# Editing a minibinder against a bacterial DUF177 domain-containing protein

Target sequence: MRLFIEQIKEPQNIAFEFCPEECDVPEDIGALTKPIRFEAHVERIQQDIHISGRIAAQVQMTCSRCLMPHKERLDEPFEVMYLPGAVDEKKNLEEIELEEEDLNVSYYHGDFISLTDLVREQLLLMLPIKPLCRENCKGLCPSCGKDLNEGECQCSLDIGDPRLSVLKKLLHT

Starting binder, 67 residues: QKIIRIKLKNLTKKELIKLFRFMERLAENGDRFRVIVEPPPDPDDEVYALFLRIVRYFSDVVLERLQ

Folding the sequences together gives this model.
Amino acid sequence: MRLFIEQIKEPQNIAFEFCPEECDVPEDIGALTKPIRFEAHVERIQQDIHISGRIAAQVQMTCSRCLMPHKERLDEPFEVMYLPGAVDEKKNLEEIELEEEDLNVSYYHGDFISLTDLVREQLLLMLPIKPLCRENCKGLCPSCGKDLNEGECQCSLDIGDPRLSVLKKLLHT
Amino acid sequence: QKIIRIKLKNLTKKELIKLFRFMERLAENGDRFRVIVEPPPDPDDEVYALFLRIVRYFSDVVLERLQ
């Protein structure tokens, strides 16, 4: 899905649905399970393109503590400004230095903005780095792998307490 | 082979995604490249861990700051 720069003459509203396969989000980060809704207001200011709106998706993730799959609904606002091509000038160099200033803006190159790339970028920003199925997930027992949210396991935790180990040694002397 | 030097005090998730797009454009041209992050990131940094997970989608990237 492409937004051609020369066709942006007046502020406009656009809306699209993207199929999960179009968005190229790595499944181990988050598996998109339904079409992604994209709604935006697009405005051109000189050569700068301002895009703001909302992205809605449903994603299946793996809990980072208990490893159980869970589904979450994302519905988030976004705002991005696209500037003409400055990063392309650096692309022609044999050695490229990138600083915070170079990475804090978006650029467009040529005559269009890829809305598919925009949506993928925003989805990656919305996804948690360490997803949890619930805020207070207890995770898995490190010894037997039982889901501690379903109950306590019978594994002994006293064996790993270094204070108890030292005390036992002293008592046997 | 091109060299990309990244000079950031802290790598944010937003900057990581922008870097990922830049690397995609280099890869589309068939360029081989190395990525050098300065200063070396904290190996326990969650954003850096996400970067390593994403970077595996590039066949021609060599990360040299993992030492």

The site on the target, a bacterial DUF177 domain-containing protein, has three parts. The binder's first strand pairs with the target backbone from Glu94 to Leu98. Its first helix lies against target Leu103 and the helix bearing Glu121 and Leu125. Its second helix reaches target loops containing Pro26, Asp28, Ile29 and Ile129.

All structures here are computer models, and every effect on binding is predicted from them rather than measured. Each trial edits the working design, meaning the best binder so far, and is compared with it.

## 1. Ile4→Ala/Arg53→Gly

The pair Ile4→Ala/Arg53→Gly is predicted to be damaging and is set aside. Originally, Ile4 in the binder's strand rests on target Leu98, and Arg53 in its second helix meets target Ile29. Both edits strip away contact surface, and glycine may also loosen the helix. The variant cannot be placed reliably on the target, so these explanations remain tentative.

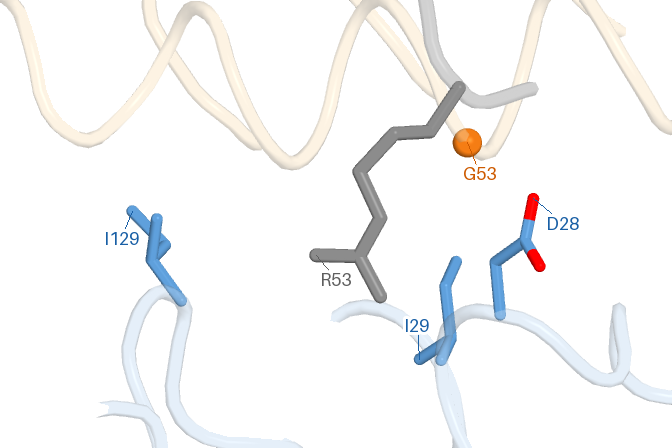
Arg53→Gly near target Asp28, Ile29 and Ile129, with the old side chain gray, the new one orange and target residues blue. Only one of the repeated predictions is pictured each time, with dashes for its possible hydrogen bonds; the description keeps to bonds found in a majority of the models.

## 2. Ile6→Ala/Glu15→Gln/Lys18→Asn

Predicted affinity rises sharply with Ile6→Ala/Glu15→Gln/Lys18→Asn, which becomes the working design. In the first helix, Glu15 holds a negative charge near target Glu100; neutral Gln15 removes it, stays against target Leu103 and hydrogen-bonds to Asn104. Asn18 gives up the lysine's salt bridge with target Glu121 but bonds to the backbone of Leu103 and Val105. Strand position 6 makes only marginal contact either way. Reduced repulsion and new hydrogen bonds plausibly contribute, although their shares cannot be separated.

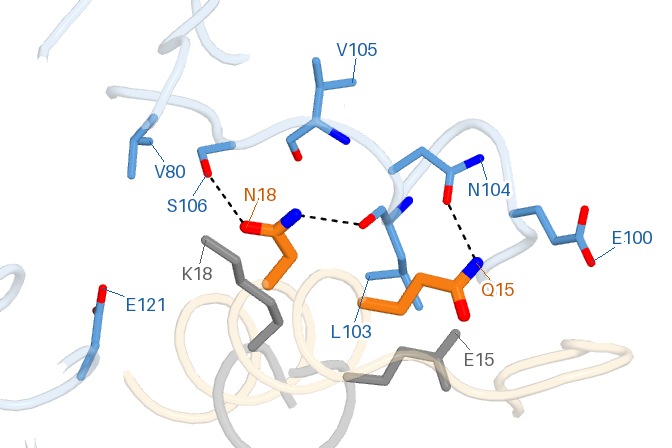
Lys18→Asn and Glu15→Gln with target Glu100, Leu103, Asn104, Val105, Ser106 and Glu121.

## 3. Ile4→Val/Ile17→Arg

With Ile4→Val/Ile17→Arg the design is predicted to bind more tightly, and both edits are kept. Val4 preserves the strand's contact with target Leu98. In the first helix, Ile17 simply lies against target Glu121 and Leu125. Arg17 retains these contacts, forms a salt bridge with Glu121, reaches target Val80 and Gln122, and hydrogen-bonds to Tyr82 and Ser106. A long aliphatic stem with a charged tip appears well suited to this partly hydrophobic, partly polar surface.

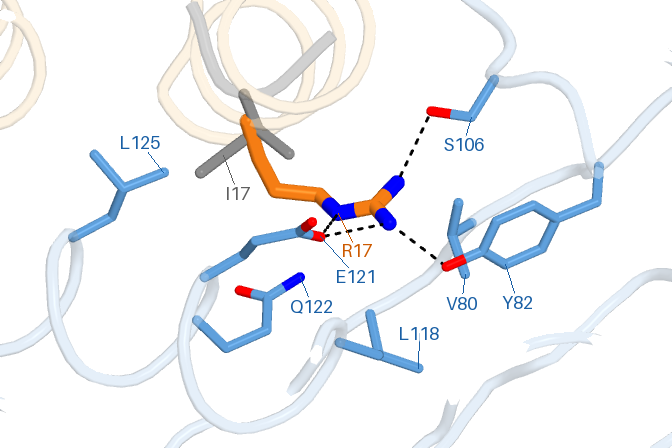
Ile17→Arg among target Val80, Tyr82, Ser106, Glu121, Gln122 and Leu125.

## 4. Arg5→Tyr/Phe22→Ala

Arg5→Tyr/Phe22→Ala is computed to be unfavorable, leaving the working design unchanged. Tyr5 still touches target Glu97, but the strand's backbone hydrogen bonds from this position to target Ile96 and Leu98 disappear. Phe22, in the first helix, covers target Lys91, Ile96 and Leu98, whereas alanine scarcely reaches Leu98. Both edits thus seem to loosen the hold on the same target strand.

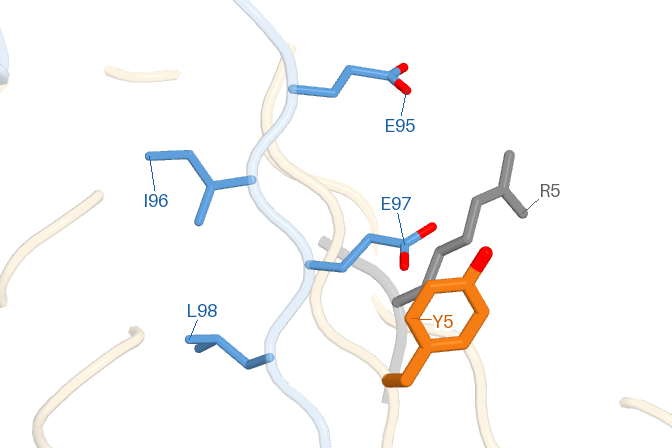
Arg5→Tyr beside target Glu95, Ile96, Glu97 and Leu98.

## 5. Lys7→Arg/Lys14→Gln/Ile54→Leu

The combination Lys7→Arg/Lys14→Gln/Ile54→Leu is predicted to be advantageous and is carried forward. Position 14, in the first helix, trades a salt bridge with target Glu79 for a hydrogen bond to Gln122. In the second helix, Ile54 only grazes target Leu125, while Leu54 settles against both Leu124 and Leu125, perhaps because it branches farther from the backbone. Loop residue Arg7 finds no lasting partner, so the helical edits offer the likelier explanation.

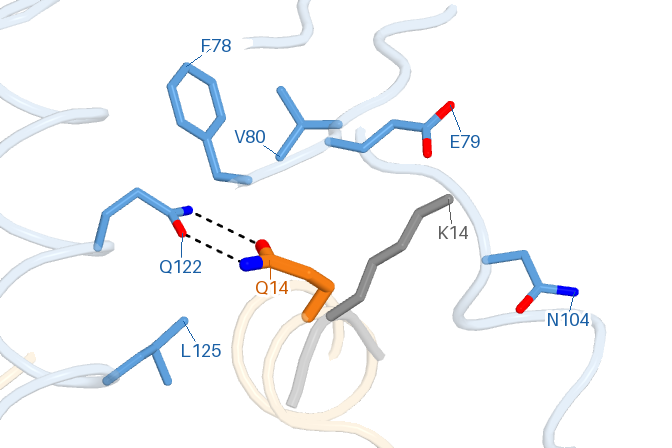
Lys14→Gln with target Glu79, Val80, Gln122 and Leu125.

## 6. Leu8→Pro/Leu11→Met/Asn29→Leu

Predicted affinity falls with Leu8→Pro/Leu11→Met/Asn29→Leu, and the variant is not adopted. In the binder's loop, position 8 has no stable contact before or after, and Met11 keeps the leucine's contact with target Leu103 but loses Glu100. In the first helix, Asn29 brushes target Lys91, whereas Leu29 meets target Ala86. These modest shifts do not reveal which edit is responsible.

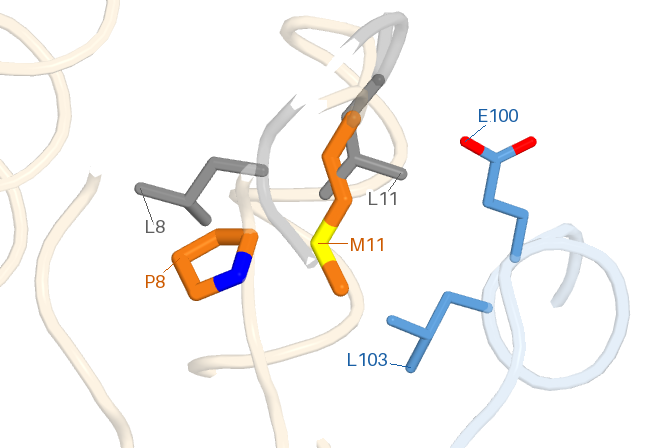
Leu11→Met and Leu8→Pro near target Glu100 and Leu103.

## 7. Gln15→Trp/Ala49→Trp/Arg53→Phe

Gln15→Trp/Ala49→Trp/Arg53→Phe is predicted to be severely damaging and is rejected. In the working design, Gln15 hydrogen-bonds to target Glu100 and Asn104, Ala49 touches target Ile129, and Arg53 bonds to the target backbone at Leu124, Leu127 and Pro128. Phenylalanine cannot supply those side-chain bonds, and two tryptophans may crowd the interface. No dependable bound arrangement emerges, so the new contacts are unknown.

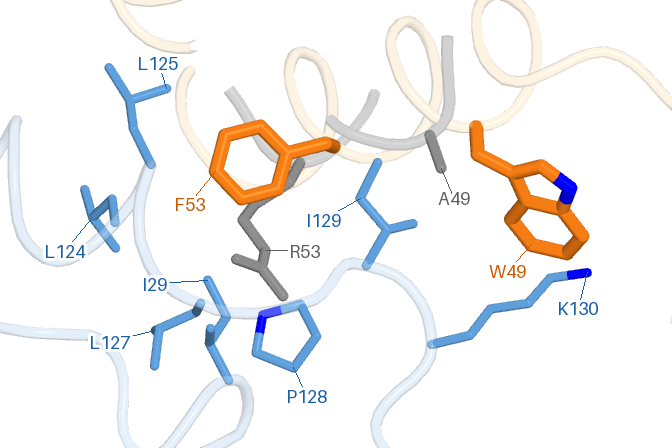
Arg53→Phe and Ala49→Trp with target Ile29, Leu124, Leu127, Pro128 and Ile129.

## 8. Lys2→Asp/Val4→Ala/Arg53→Phe

A binder carrying Lys2→Asp/Val4→Ala/Arg53→Phe is predicted to bind much more weakly, so the working design stands. Asp2 loses the lysine's hydrogen bond to the backbone of target Lys91 and brings negative charge toward an acidic stretch. Ala4 no longer reaches target Leu98. Phe53 lies against target Ile29 and Ile129 but forfeits the arginine's bonds to the backbone. Hydrophobic contact may be a poor substitute there, though the strand edits could also account for the loss.

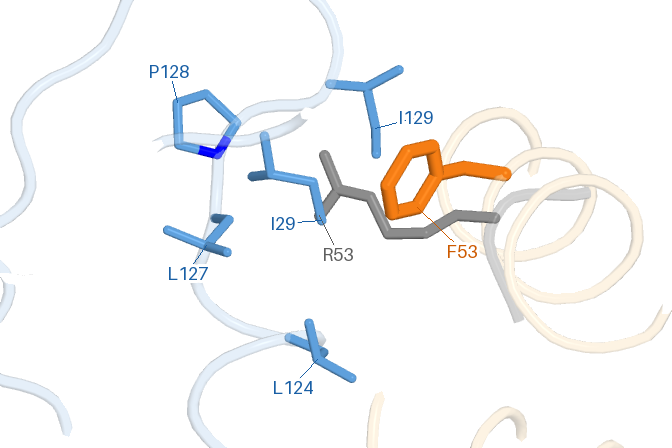
Arg53→Phe among target Ile29, Leu124, Leu127, Pro128 and Ile129.

## 9. Leu8→Pro/Leu11→Met

The pair Leu8→Pro/Leu11→Met is computed to be favorable and enters the working design. Pro8 gains a contact with target Leu103, while position 11 withdraws from target Glu100 and Leu103. Nearby, binder Ala6 now meets Leu103 and binder Arg7 forms a salt bridge with target Glu97, suggesting that proline helps shape the loop. Trial 6 differs only by Asn29→Leu, which marks that edit as the predicted liability in this background, for reasons its contacts leave unclear.

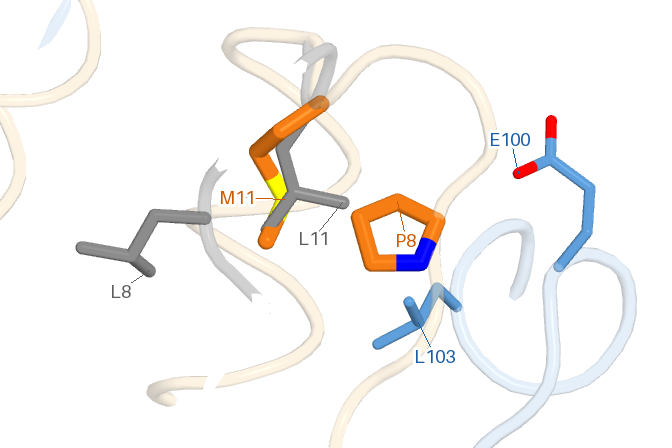
Leu11→Met and Leu8→Pro beside target Glu100 and Leu103.

## 10. Arg7→His/Pro8→Gln/Leu54→His

With Arg7→His/Pro8→Gln/Leu54→His, predicted affinity falls steeply, and none of the edits is kept. His7 maintains backbone pairing with target Leu98 but replaces salt bridges to Glu97 and Glu99 with a hydrogen bond to Glu97. Gln8 touches target Glu100 and Leu103 yet lacks proline's rigidity, and polar His54 largely loses the leucine's contact with target Leu124. Weaker charge pairing, a looser loop and poorer packing may all contribute.

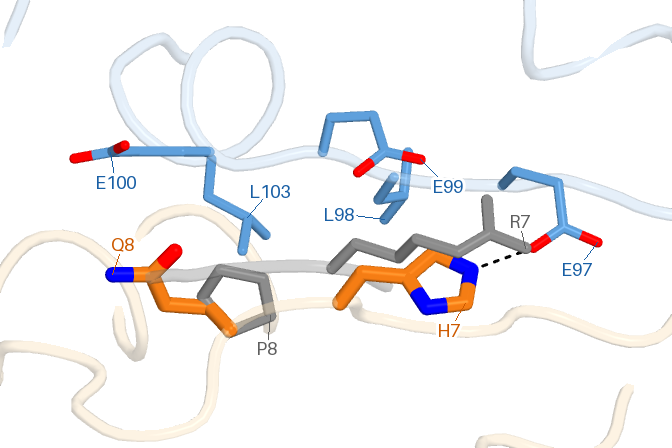
Arg7→His and Pro8→Gln with target Glu97, Leu98, Glu99, Glu100 and Leu103.

## 11. Phe22→Asp/Tyr57→Arg

Phe22→Asp/Tyr57→Arg is computed to be strongly unfavorable and is discarded. Asp22 touches only target Val87, abandoning the ring's contacts with Lys90, Lys91, Ile96 and Leu98. In the second helix, Tyr57 rests on target Pro26 and Ile29 and hydrogen-bonds to Asp28. Arg57 keeps Pro26 and gains a salt bridge with target Asp24, but sits near the like charge of target Arg120. The new ion pair apparently cannot offset that repulsion and the loss of both aromatic rings.

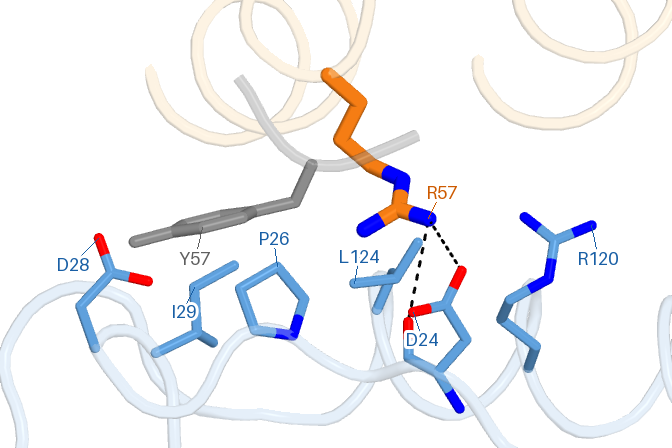
Tyr57→Arg among target Asp24, Pro26, Asp28, Ile29, Arg120 and Leu124.

## 12. Lys9→Pro/Arg21→Gln/Tyr57→Pro

The variant Lys9→Pro/Arg21→Gln/Tyr57→Pro is predicted to bind far more weakly and is not retained. In the loop, Pro9 loses the backbone hydrogen bond to target Glu100, consistent with proline's lack of an amide hydrogen. In the first helix, Gln21 reduces a salt bridge with target Glu121 to a hydrogen bond and releases the backbone of Tyr107. Pro57 holds none of the tyrosine's contacts and may distort its helix. Any of these could be costly.

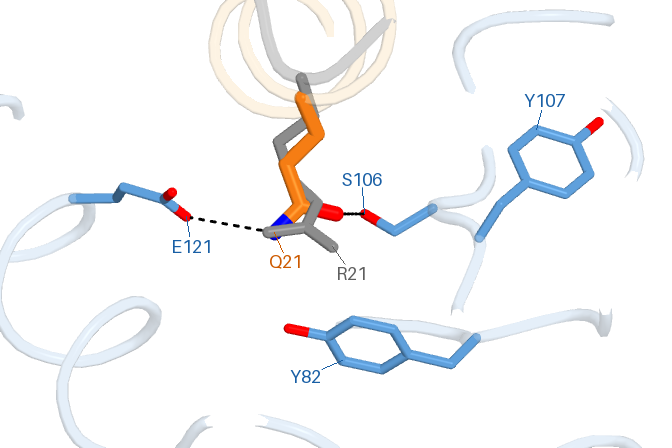
Arg21→Gln near target Tyr82, Ser106, Tyr107 and Glu121.

## 13. Ala6→Val/Gln14→Ser

Together, Ala6→Val/Gln14→Ser are predicted to be damaging, and the working design remains as it is. Strand position 6 shifts from target Leu103 to Leu98, and neighboring binder Arg7 loses its backbone pairing with Leu98. Ser14 seems too short to reproduce the glutamine's hydrogen bond to target Gln122. Either disturbance could explain the result.

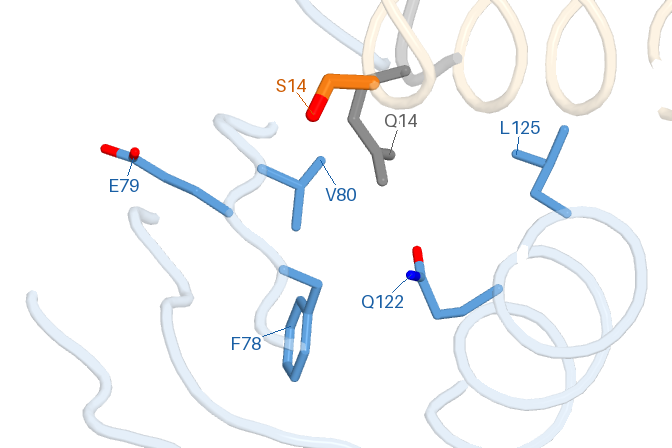
Gln14→Ser with target Phe78, Glu79, Val80, Gln122 and Leu125.

## 14. Arg5→Leu/Arg56→Tyr

Predicted affinity falls substantially with Arg5→Leu/Arg56→Tyr, so both arginines stay. Leu5 preserves backbone pairing with target Ile96 and Leu98 and adds contact with Glu97. In the second helix, Arg56 only skims target Asp28, and Tyr56 has no consistent partner. These local contacts do not explain so large an effect. One possibility is that removing two positive charges weakens longer-range attraction to the acidic site.

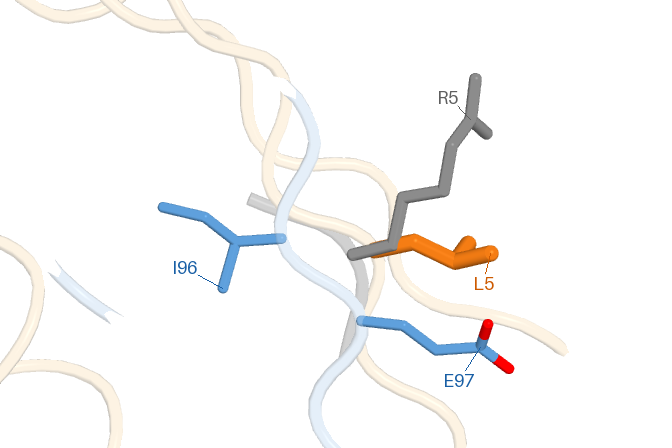
Arg5→Leu beside target Ile96 and Glu97.

## 15. Arg5→Tyr/Arg7→Lys/Arg17→Gly

The set Arg5→Tyr/Arg7→Lys/Arg17→Gly is computed to be highly unfavorable and is dropped. Here Tyr5 retains the strand pairing and touches target Glu95 and Glu97. Lys7, although still positive, loses the salt bridges to target Glu97 and Glu99 and the backbone bond to Leu98. Gly17 vacates the space among target Val80, Tyr82 and Glu121. The losses at binder positions 7 and 17 are the most evident candidates, though position 5 also gives up its charge.

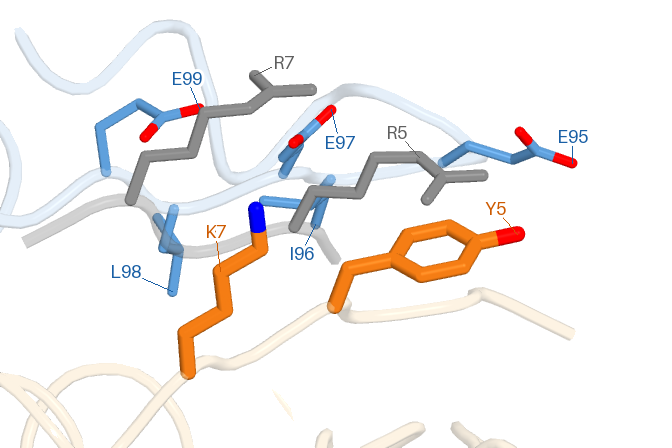
Arg5→Tyr and Arg7→Lys along target residues Glu95 to Glu99.

## 16. Asn10→His/Ala49→Met/Tyr57→Pro

Asn10→His/Ala49→Met/Tyr57→Pro is predicted to be very damaging and is not carried forward. His10 gives the loop a new contact with target Glu100, and Met49 touches target Ile129 as alanine does. Pro57, however, loses the tyrosine's interactions with target Pro26, Asp28, Ile29 and Arg120. Every variant replacing Tyr57 fares much worse in the predictions, which implicates this residue, although it is never edited alone.

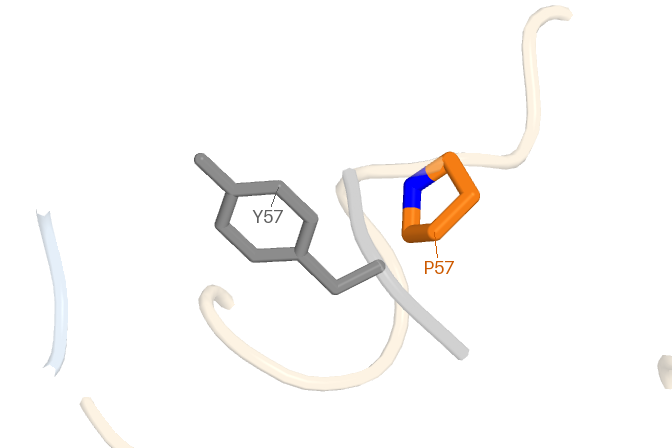
Tyr57→Pro, with the old binder superimposed on the new pose and no target residue near enough to draw.

## What the target wants from a binder

The best design combines the edits of trials 2, 3, 5 and 9. It is predicted to bind far more tightly than the starting binder, and its interface is modelled with confidence.

Final sequence: QKIVRARPKNMTKQQLRNLFRFMERLAENGDRFRVIVEPPPDPDDEVYALFLRLVRYFSDVVLERLQ

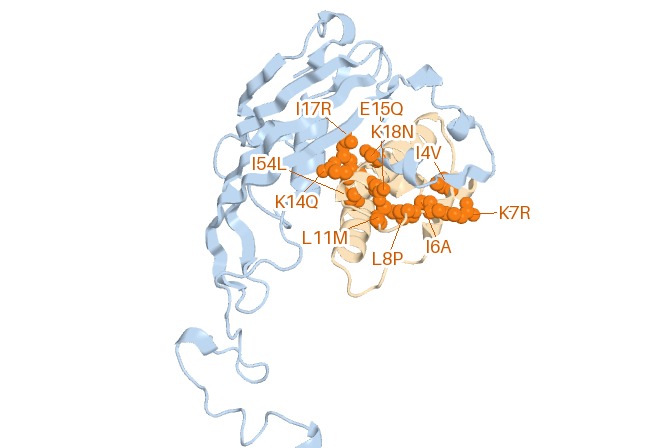
The whole final complex, with the target pale blue, the binder pale orange and side chains that differ from the start as orange spheres.

Because the edits come in groups, preferences at single positions are inferences. Along the target's acidic strand, the predictions favor backbone pairing through binder positions 3, 5 and 7, with positive side chains at 2, 5 and 7. Compact nonpolar residues, Val4, Ala6 and Pro8, suit target Leu98 and Leu103.

In the first helix, the predictions favor neutral amides at 14, 15 and 18 for hydrogen bonding, arginines at 17 and 21 around target Glu121, and an aromatic ring at 22 over target Ile96 and Leu98. In the second, they favor Arg53 bonded to the target backbone, Leu54 against target Leu124, and Tyr57 combining ring packing with a hydrogen bond to target Asp28.

The predictions argue against acidic residues near the target's glutamates, loss of the binder's arginines, and small or charged replacements for Phe22 and Tyr57. They also disfavor leucine at 29, bulky aromatics in place of hydrogen-bonding side chains, and glycine or proline at helical contact positions.